A lysine flanked by a phenylalanine and nearby leucines marks this site on CLIP-associating protein 1-like from Neognathae, a mostly helical target. The binder is an antibody Fv, with its heavy chain (HC) and light chain (LC) each numbered sequentially. All structures and binding changes here come from a prediction model, and none is measured.

Target: MEPAGMDYFCDQVQQKDVGRRMQVGQELLEYLSDPARSSDLEQDQQRLDKVIDELTGWVNSSNFKVALLGLDVLGAFVDRLSGRFKPYIGTVLLPLIDRMGDAKDQVREQAQNLILKLMDEAAPPM

Starting binder: VH: EVQLVESGGGLVQPGGSLRLSCVASGLTFSGYVTSWVRQAPGKGLEWVSAISHDESSTYYSDSVKGRFTISRDSSMNTLYLQMDSLRVEDTAVYFCARNLNPVEDGGYLFDNDLAYWGQGTLVTVSS VL: QSVVTQPPSVSAAPGQKVTISCSGGSFFGSFIVVSWYQQLPGTAPKLLIYDNDERPSGIPDRFSGSKSGTSATLDITGLQTGDEADYYCGTYDPLKHVGVFGGGTKLTVL

Co-folded model of the target and the binder:
Amino acid sequence: MEPAGMDYFCDQVQQKDVGRRMQVGQELLEYLSDPARSSDLEQDQQRLDKVIDELTGWVNSSNFKVALLGLDVLGAFVDRLSGRFKPYIGTVLLPLIDRMGDAKDQVREQAQNLILKLMDEAAPPM
Amino acid sequence: EVQLVESGGGLVQPGGSLRLSCVASGLTFSGYVTSWVRQAPGKGLEWVSAISHDESSTYYSDSVKGRFTISRDSSMNTLYLQMDSLRVEDTAVYFCARNLNPVEDGGYLFDNDLAYWGQGTLVTVSS
Amino acid sequence: QSVVTQPPSVSAAPGQKVTISCSGGSFFGSFIVVSWYQQLPGTAPKLLIYDNDERPSGIPDRFSGSKSGTSATLDITGLQTGDEADYYCGTYDPLKHVGVFGGGTKLTVL
């Protein structure tokens, strides 16, 4: 058995099928939750950039389950990268603000939680 | 009138085969995920199999994989379950079900909102 | 193995409220939605709740659902004797591409 790494994820996040996105998203959450498993996370910055960019596309989906998935996976990237997520805040912020107006309570709540998490990462020490 | 009607159940010996059919009226299968769910006597619901909205993909529980084959003819509004190598443990009422909502553009192959159910057909596997 | 867990039984008097839980492991994360089904004796299941908290047409608002993290609940208020049934949560495991049902909860109205 060969563990999935960022080569696999960069390729797979481009899939449009909702069922496949659900599978890939769950695999990403498991990968990001384990620093030993995700040791290759930053080996190739272009690959990391691409994955995060594709995930903003998930957040923009009209299917609320895909949007929730995108929010969860981006949140896991924030947790895993901490301060190293800062370069991506500009990329993800507008999609998150749009989701604050979502009709679905769960989407609004998750978007708010992620925005608050990003504010903690962006805030200077007082 | 919305109705799903299963047929093809019956008594069969272990190792035998049966083919279940489910005909829909008053609703369409095309564009929706459709599923087989079974319930052994006195037991809970067990998901068995599903087929995607466009019939391109099929999914099976581990308990039936390799023995059962789901298929669908959307022009006939009919869902099928071919059951081979039947075991006593397959004894159950088999329900046909369709999801509430169609799959949106961008492809969603499975959903957990089984809104329409038939009344079931009994399969008994006994020597 | 993809498993969601329900209590095997609950009971309450007419007019009261019951809560039925459905919980699972990590596959049952926040983006994974839950459906709830009522099965009256000798009948096919009936969809009560989908997408965690939505009611199909014809389901009264005394049935409500919610999900937080890996735990979901079905609340039934204003309990009636006709609510005596088996209740199942249903969901989907996206890694294995299989549907999942809880083991069911028998509601007794005393």

Each mutant is built on, and compared with, the best design so far. Residues labelled HC or LC are the binder's.

HC Tyr108→Arg comes with LC Phe27→Tyr, Ser30→Tyr and Asp53→Leu. The old aromatics only graze the target, while LC Ser30 hydrogen-bonds to target Asp72 and LC Asp53 binds target Lys104 and Gln106. Is the predicted binder better or worse?

Result: Far worse, with no reliable pose. Crowding or lost polar contacts could be responsible, but no single swap can be blamed.

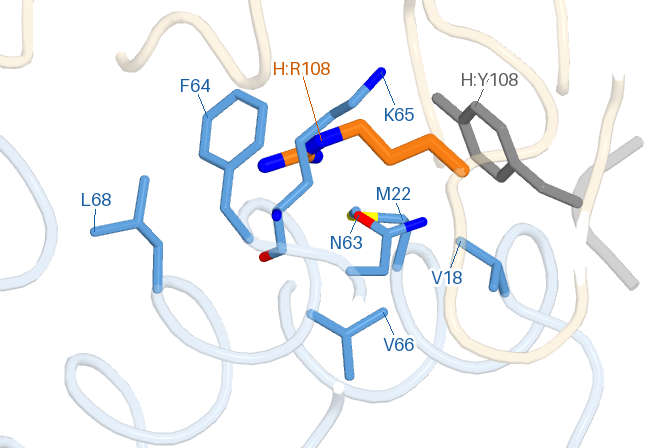
HC Tyr108→Arg near target Met22 and Lys65, overlaid on the earlier pose, with the old side chain gray, the new orange and the target blue. In every panel, a dashed line is a polar contact in that particular model; some don't hold up in repeat predictions, and the text doesn't count them.

HC Leu109, in CDR-H3, brushes target Gly19. LC Phe31, in CDR-L1, nestles among target Met22, Gln26, Leu29, Leu68, Leu69 and Asp72. True or false: HC Leu109→Tyr with LC Phe31→Tyr strengthens predicted binding.

Result: False; it is essentially unchanged. HC Tyr109 hydrogen-bonds to target Lys65, and LC Tyr31 bonds to target Gln26 but leaves Asp72. Gains and losses may cancel.

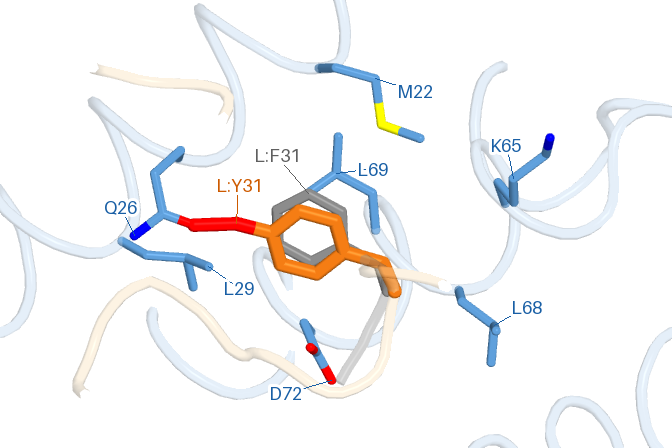
LC Phe31→Tyr among target Met22, Gln26, Leu68 and Leu69.

HC Gly106 and LC Ser26 skim the target, LC Phe31 fills its largely hydrophobic patch, and LC Leu95 rests on target Gln26, Glu27 and Glu30. With HC Gly106→Tyr and LC Ser26→Ala, Phe31→Lys and Leu95→His, does the modelled hold change?

Result: Yes, it weakens greatly, and no dependable pose emerges. Burying a charge among leucines is a plausible cause, though the other swaps may contribute.

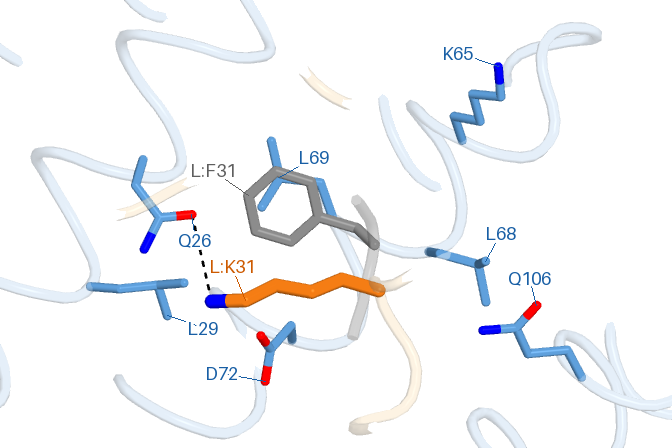
LC Phe31→Lys beside target Leu29, Leu68 and Leu69.

HC Leu109 has only its slight contact, while LC Asp53, in CDR-L2, forms a salt bridge with target Lys104 and a hydrogen bond with Gln106. True or false: HC Leu109→Gly with LC Asp53→Tyr is predicted to outperform the best design so far.

Result: False, the two tie. HC Gly109 makes no lasting contact. LC Tyr53 gives up the salt bridge but lies against target Gln106 and bonds to it, as LC Asn52 now does, perhaps compensating.

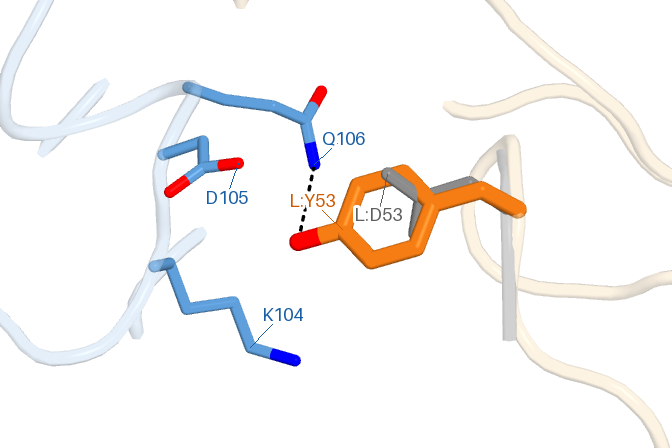
LC Asp53→Tyr near target Lys104 and Gln106.

HC Gly107 and LC Phe27 are peripheral, HC Asp111 pairs with target Lys65, and LC Pro94 sits against target Met22 and Gln26. Do HC Gly107→His and Asp111→Gly with LC Phe27→Gly and Pro94→Lys make a better or worse predicted binder?

Result: A much worse one, lacking a credible pose. Removing a salt bridge and a loop-stiffening proline could each hurt.

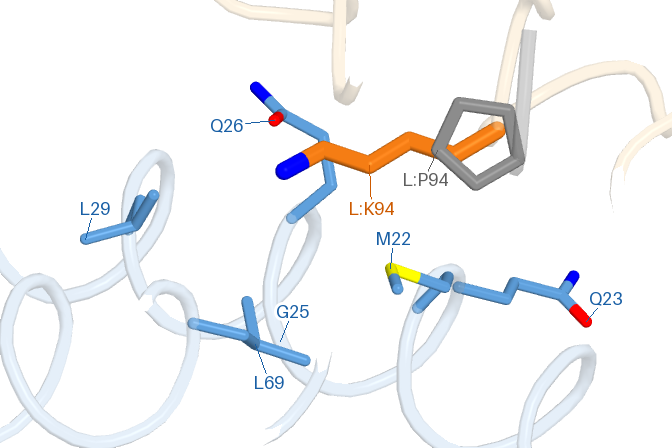
LC Pro94→Lys near target Met22 and Gln26, overlaid on the earlier pose.

LC Asp51, in CDR-L2, leans on target Phe64 and forms another salt bridge with Lys65. True or false: LC Asp51→Gly strengthens predicted binding.

Result: False; it gets far weaker, and the model finds no convincing pose. This lone swap suggests that the aspartate anchors the interface, although glycine may also loosen the loop.

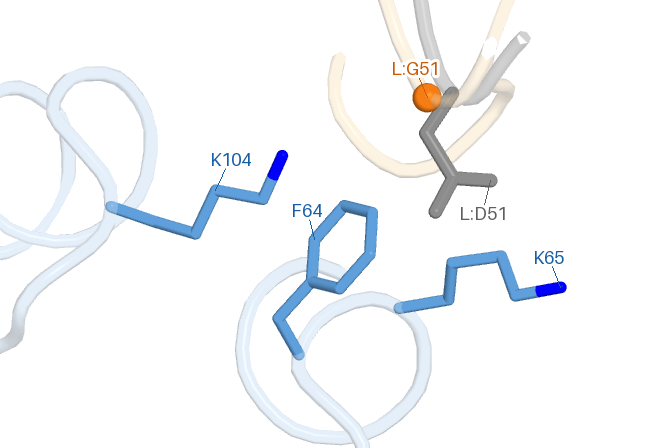
LC Asp51→Gly beside target Phe64 and Lys65.

LC Val33, in CDR-L1, contacts target Phe64 and Lys65, and LC Asn52 just reaches target Gln106. With LC Val33→Leu and Asn52→Thr, does the modelled hold change?

Result: Yes, it improves, and both swaps are kept. Their partners stay the same, but hydrogen bonds appear from HC Asp105 to target Asn63, and from the LC Phe31 and Asp51 backbones to target Asp72 and Gln106, respectively. The longer leucine may seat the loops better, though its effect is not isolated.

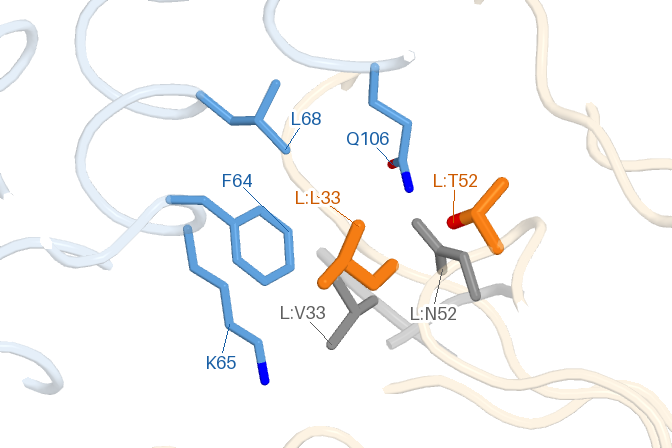
LC Val33→Leu and Asn52→Thr near target Phe64, Lys65 and Gln106.

LC Phe31 now combines its packing with that backbone bond. True or false: LC Phe31→Tyr alone is predicted to outperform the best design so far.

Result: False, it underperforms. The hydroxyl finds target Gln26, but the backbone bond to Asp72 goes, as do contacts from LC Pro94 to target Met22 and LC Leu95 to target Glu27. In this setting, accommodating the hydroxyl seems to disturb its neighbours.

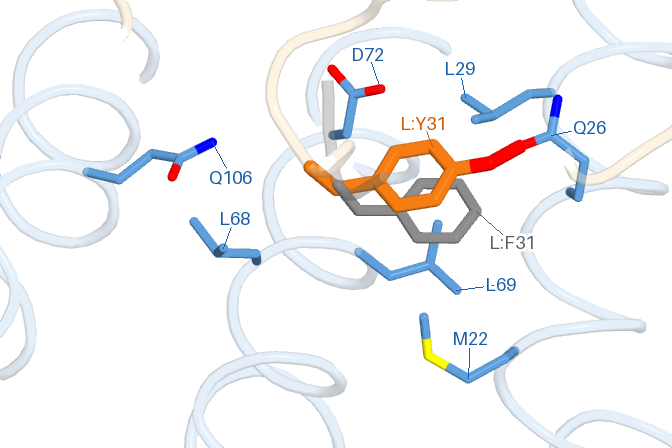
LC Phe31→Tyr among target Gln26, Leu68 and Asp72.

HC Leu109 has no regular partner, LC Phe31 occupies its patch, and LC Leu95 and His97, in CDR-L3, hydrogen-bond to target Gln23. Do HC Leu109→Tyr and LC Phe31→Pro, Leu95→Ser and His97→Asn make a better or worse predicted binder?

Result: A far worse one, with no trustworthy pose. Proline offers neither an aromatic ring nor a backbone NH, making it a suspect among these swaps.

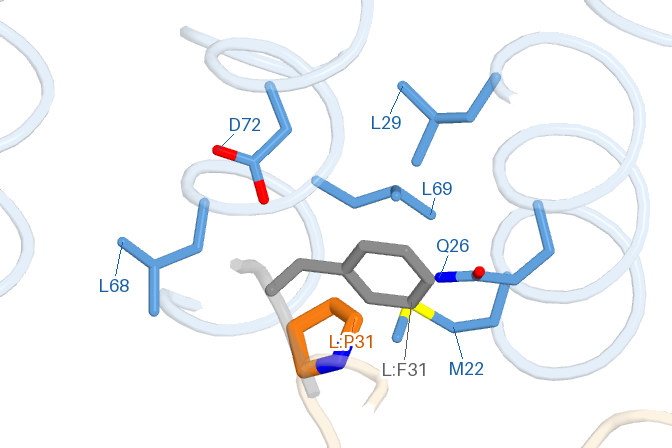
LC Phe31→Pro beside target Leu68, Leu69 and Asp72.

HC Thr34 is off the interface, HC Asp105 contacts target Val18 and bonds to Asn63, and HC Gly106 and LC Thr52 touch only lightly. True or false: HC Thr34→Met, Asp105→Gly and Gly106→Ser with LC Thr52→Asn strengthen predicted binding.

Result: False; it gets weaker. HC Ser106 bonds to target Asp17, which may not repay the loss of the aspartate's contacts and of LC Pro94's contact with target Met22.

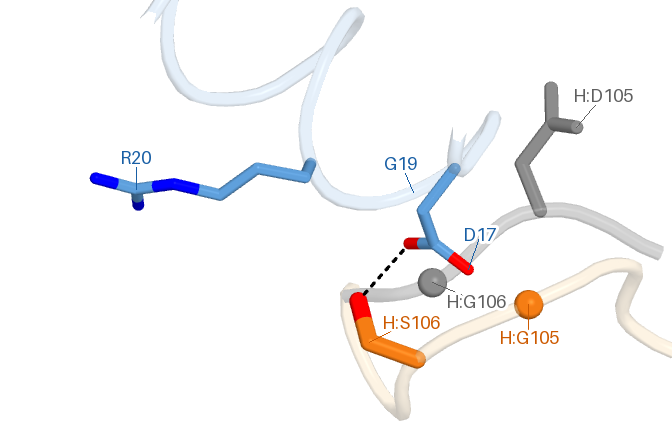
HC Gly106→Ser and Asp105→Gly near target Asp17, with the old binder overlaid on the new pose.

HC Gly106 skirts target Asp17 and Val18, HC Leu109 is unengaged, and LC Phe31 and Leu95 make backbone bonds to target Asp72 and Gln23, respectively. With HC Gly106→Pro and Leu109→Phe plus LC Phe31→Tyr and Leu95→Ile, does the modelled hold change?

Result: Yes, it weakens. The HC swaps add no contacts, and although LC Tyr31 bonds to target Gln26, both backbone bonds disappear, which may explain the decline.

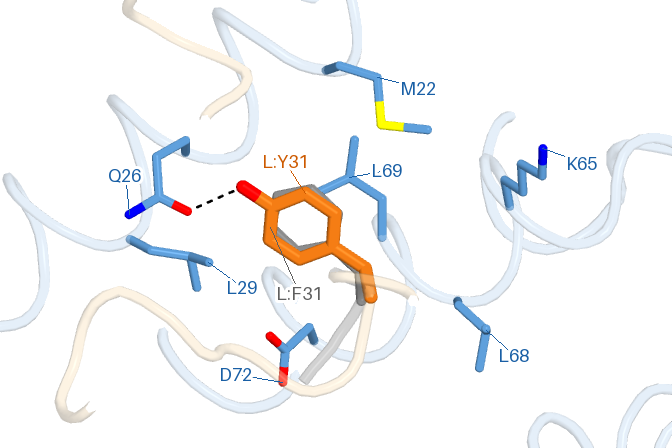
LC Phe31→Tyr near target Gln26 and Asp72.

LC Gly29, in CDR-L1, makes glancing contact with target Asp72. True or false: LC Gly29→Leu is predicted to outperform the best design so far.

Result: False, it falls short. The leucine just reaches target Leu29, while the binder shifts, losing the HC Asp105 bond to target Asn63 and LC contacts with target Met22. The added bulk apparently fits poorly in this setting.

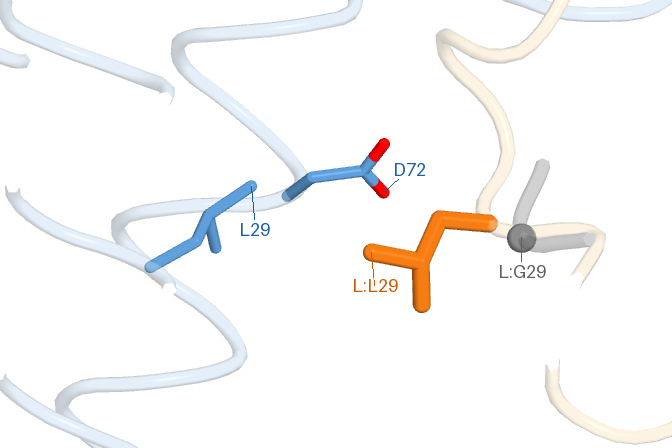
LC Gly29→Leu near target Leu29 and Asp72, with the old binder overlaid on the new pose.

LC Ser30 bonds to target Asp72 through its backbone. Does LC Ser30→Ala make a better or worse predicted binder?

Result: A better one, and the swap is kept. Alanine preserves the bond and fits against target Asp72 and Gln110. A methyl is probably cheaper to bury here than an unpaired hydroxyl.

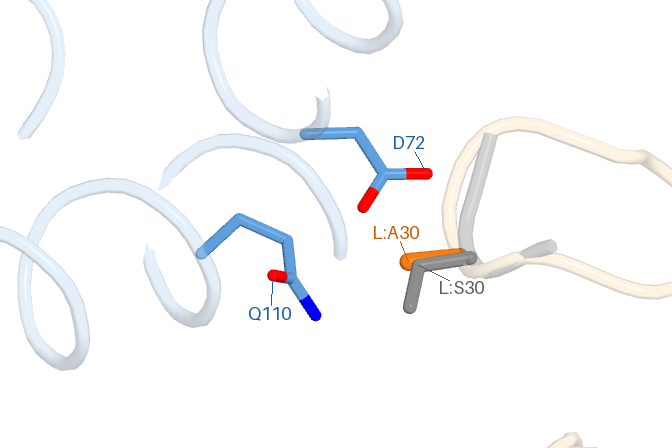
LC Ser30→Ala beside target Asp72 and Gln110.

HC Leu109 and Asn112 have no consistent partners, LC Gly29 grazes target Asp72, and LC Phe31 holds its patch. True or false: HC Leu109→Tyr and Asn112→Phe with LC Gly29→Leu and Phe31→Tyr strengthen predicted binding.

Result: True, and all four are kept. HC Tyr109 meets target Met22, LC Leu29 meets target Leu29, and LC Tyr31 retains the backbone bond to target Asp72. HC Glu104 gains a bond to target Asn63, while HC Phe112 stays unengaged. Each LC swap hurt on its own earlier, so their value probably depends on each other, the HC swaps or LC Ala30.

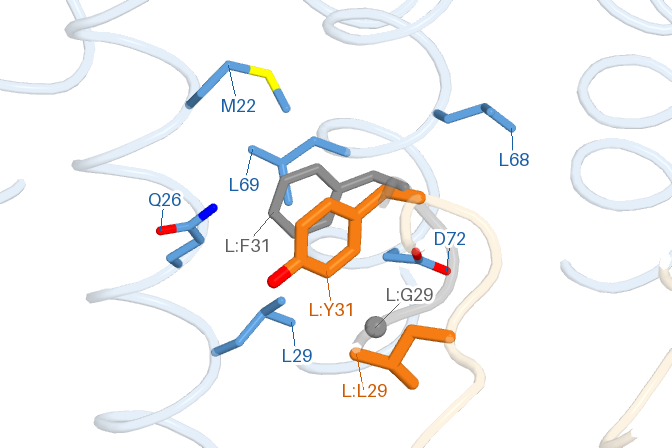
LC Phe31→Tyr and Gly29→Leu near target Leu29, Leu68 and Asp72.

HC Glu104 binds target Asn63, HC Tyr109 covers target Met22, HC Asp111 pairs with target Lys65, and LC Leu95 touches target Glu30. With HC Glu104→Arg, Tyr109→Gly and Asp111→Asn plus LC Leu95→Phe, does the modelled hold change?

Result: Yes, it weakens sharply. The binder moves, placing HC Arg104 at target Asp98 and LC Phe95 on target Ile115, Leu116 and Met119. Losing the salt bridge and adding positive charge may unseat it.

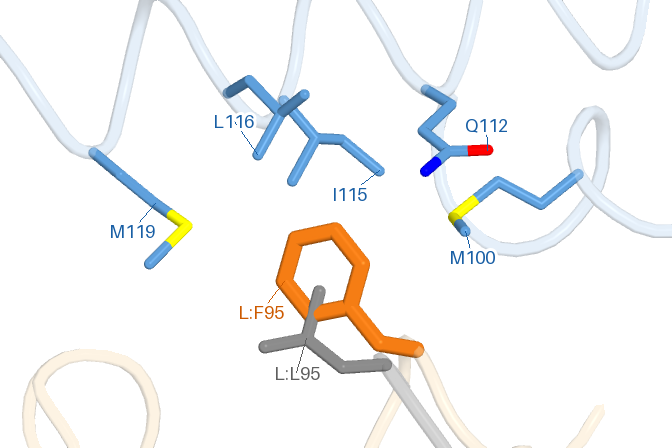
LC Leu95→Phe near target Ile115, Leu116 and Met119, with the old binder overlaid on the new pose.

The best design overall carries HC Leu109→Tyr and Asn112→Phe with LC Gly29→Leu, Ser30→Ala, Phe31→Tyr, Val33→Leu and Asn52→Thr. Its interface is confidently modelled, and its predicted binding far exceeds that of the start.

Final binder: VH: EVQLVESGGGLVQPGGSLRLSCVASGLTFSGYVTSWVRQAPGKGLEWVSAISHDESSTYYSDSVKGRFTISRDSSMNTLYLQMDSLRVEDTAVYFCARNLNPVEDGGYYFDFDLAYWGQGTLVTVSS VL: QSVVTQPPSVSAAPGQKVTISCSGGSFFLAYILVSWYQQLPGTAPKLLIYDTDERPSGIPDRFSGSKSGTSATLDITGLQTGDEADYYCGTYDPLKHVGVFGGGTKLTVL

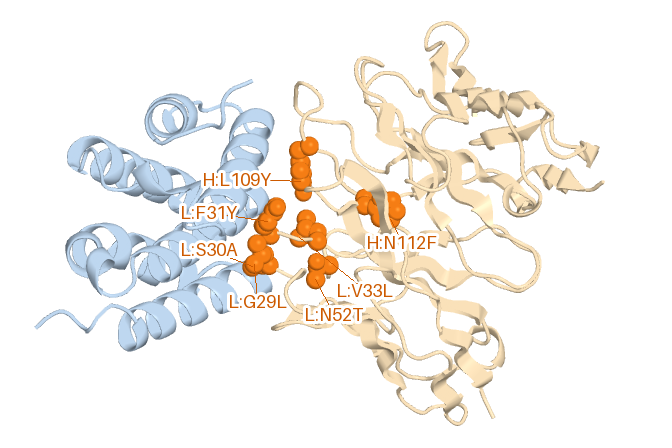
The final complex, with the target pale blue, the binder pale orange and changed side chains as orange spheres.

The predictions favor acidic partners for target Lys65, most clearly LC Asp51 and probably HC Asp111. They favor an aromatic ring at LC 31 against target Leu29, Leu68 and Leu69, with a small LC Ala30 beside it and both backbones bonded to target Asp72. LC Leu33 against target Phe64, paired with LC Thr52 at target Gln106, also fares well, whereas the LC Asp53 bridge to target Lys104 appears replaceable.

They disfavor stripping the acids from around target Lys65 and, less certainly, putting lysine or proline at LC 31. Leucine at LC 29 and tyrosine at LC 31 are best avoided as lone swaps, since they are favored only in combination with other changes.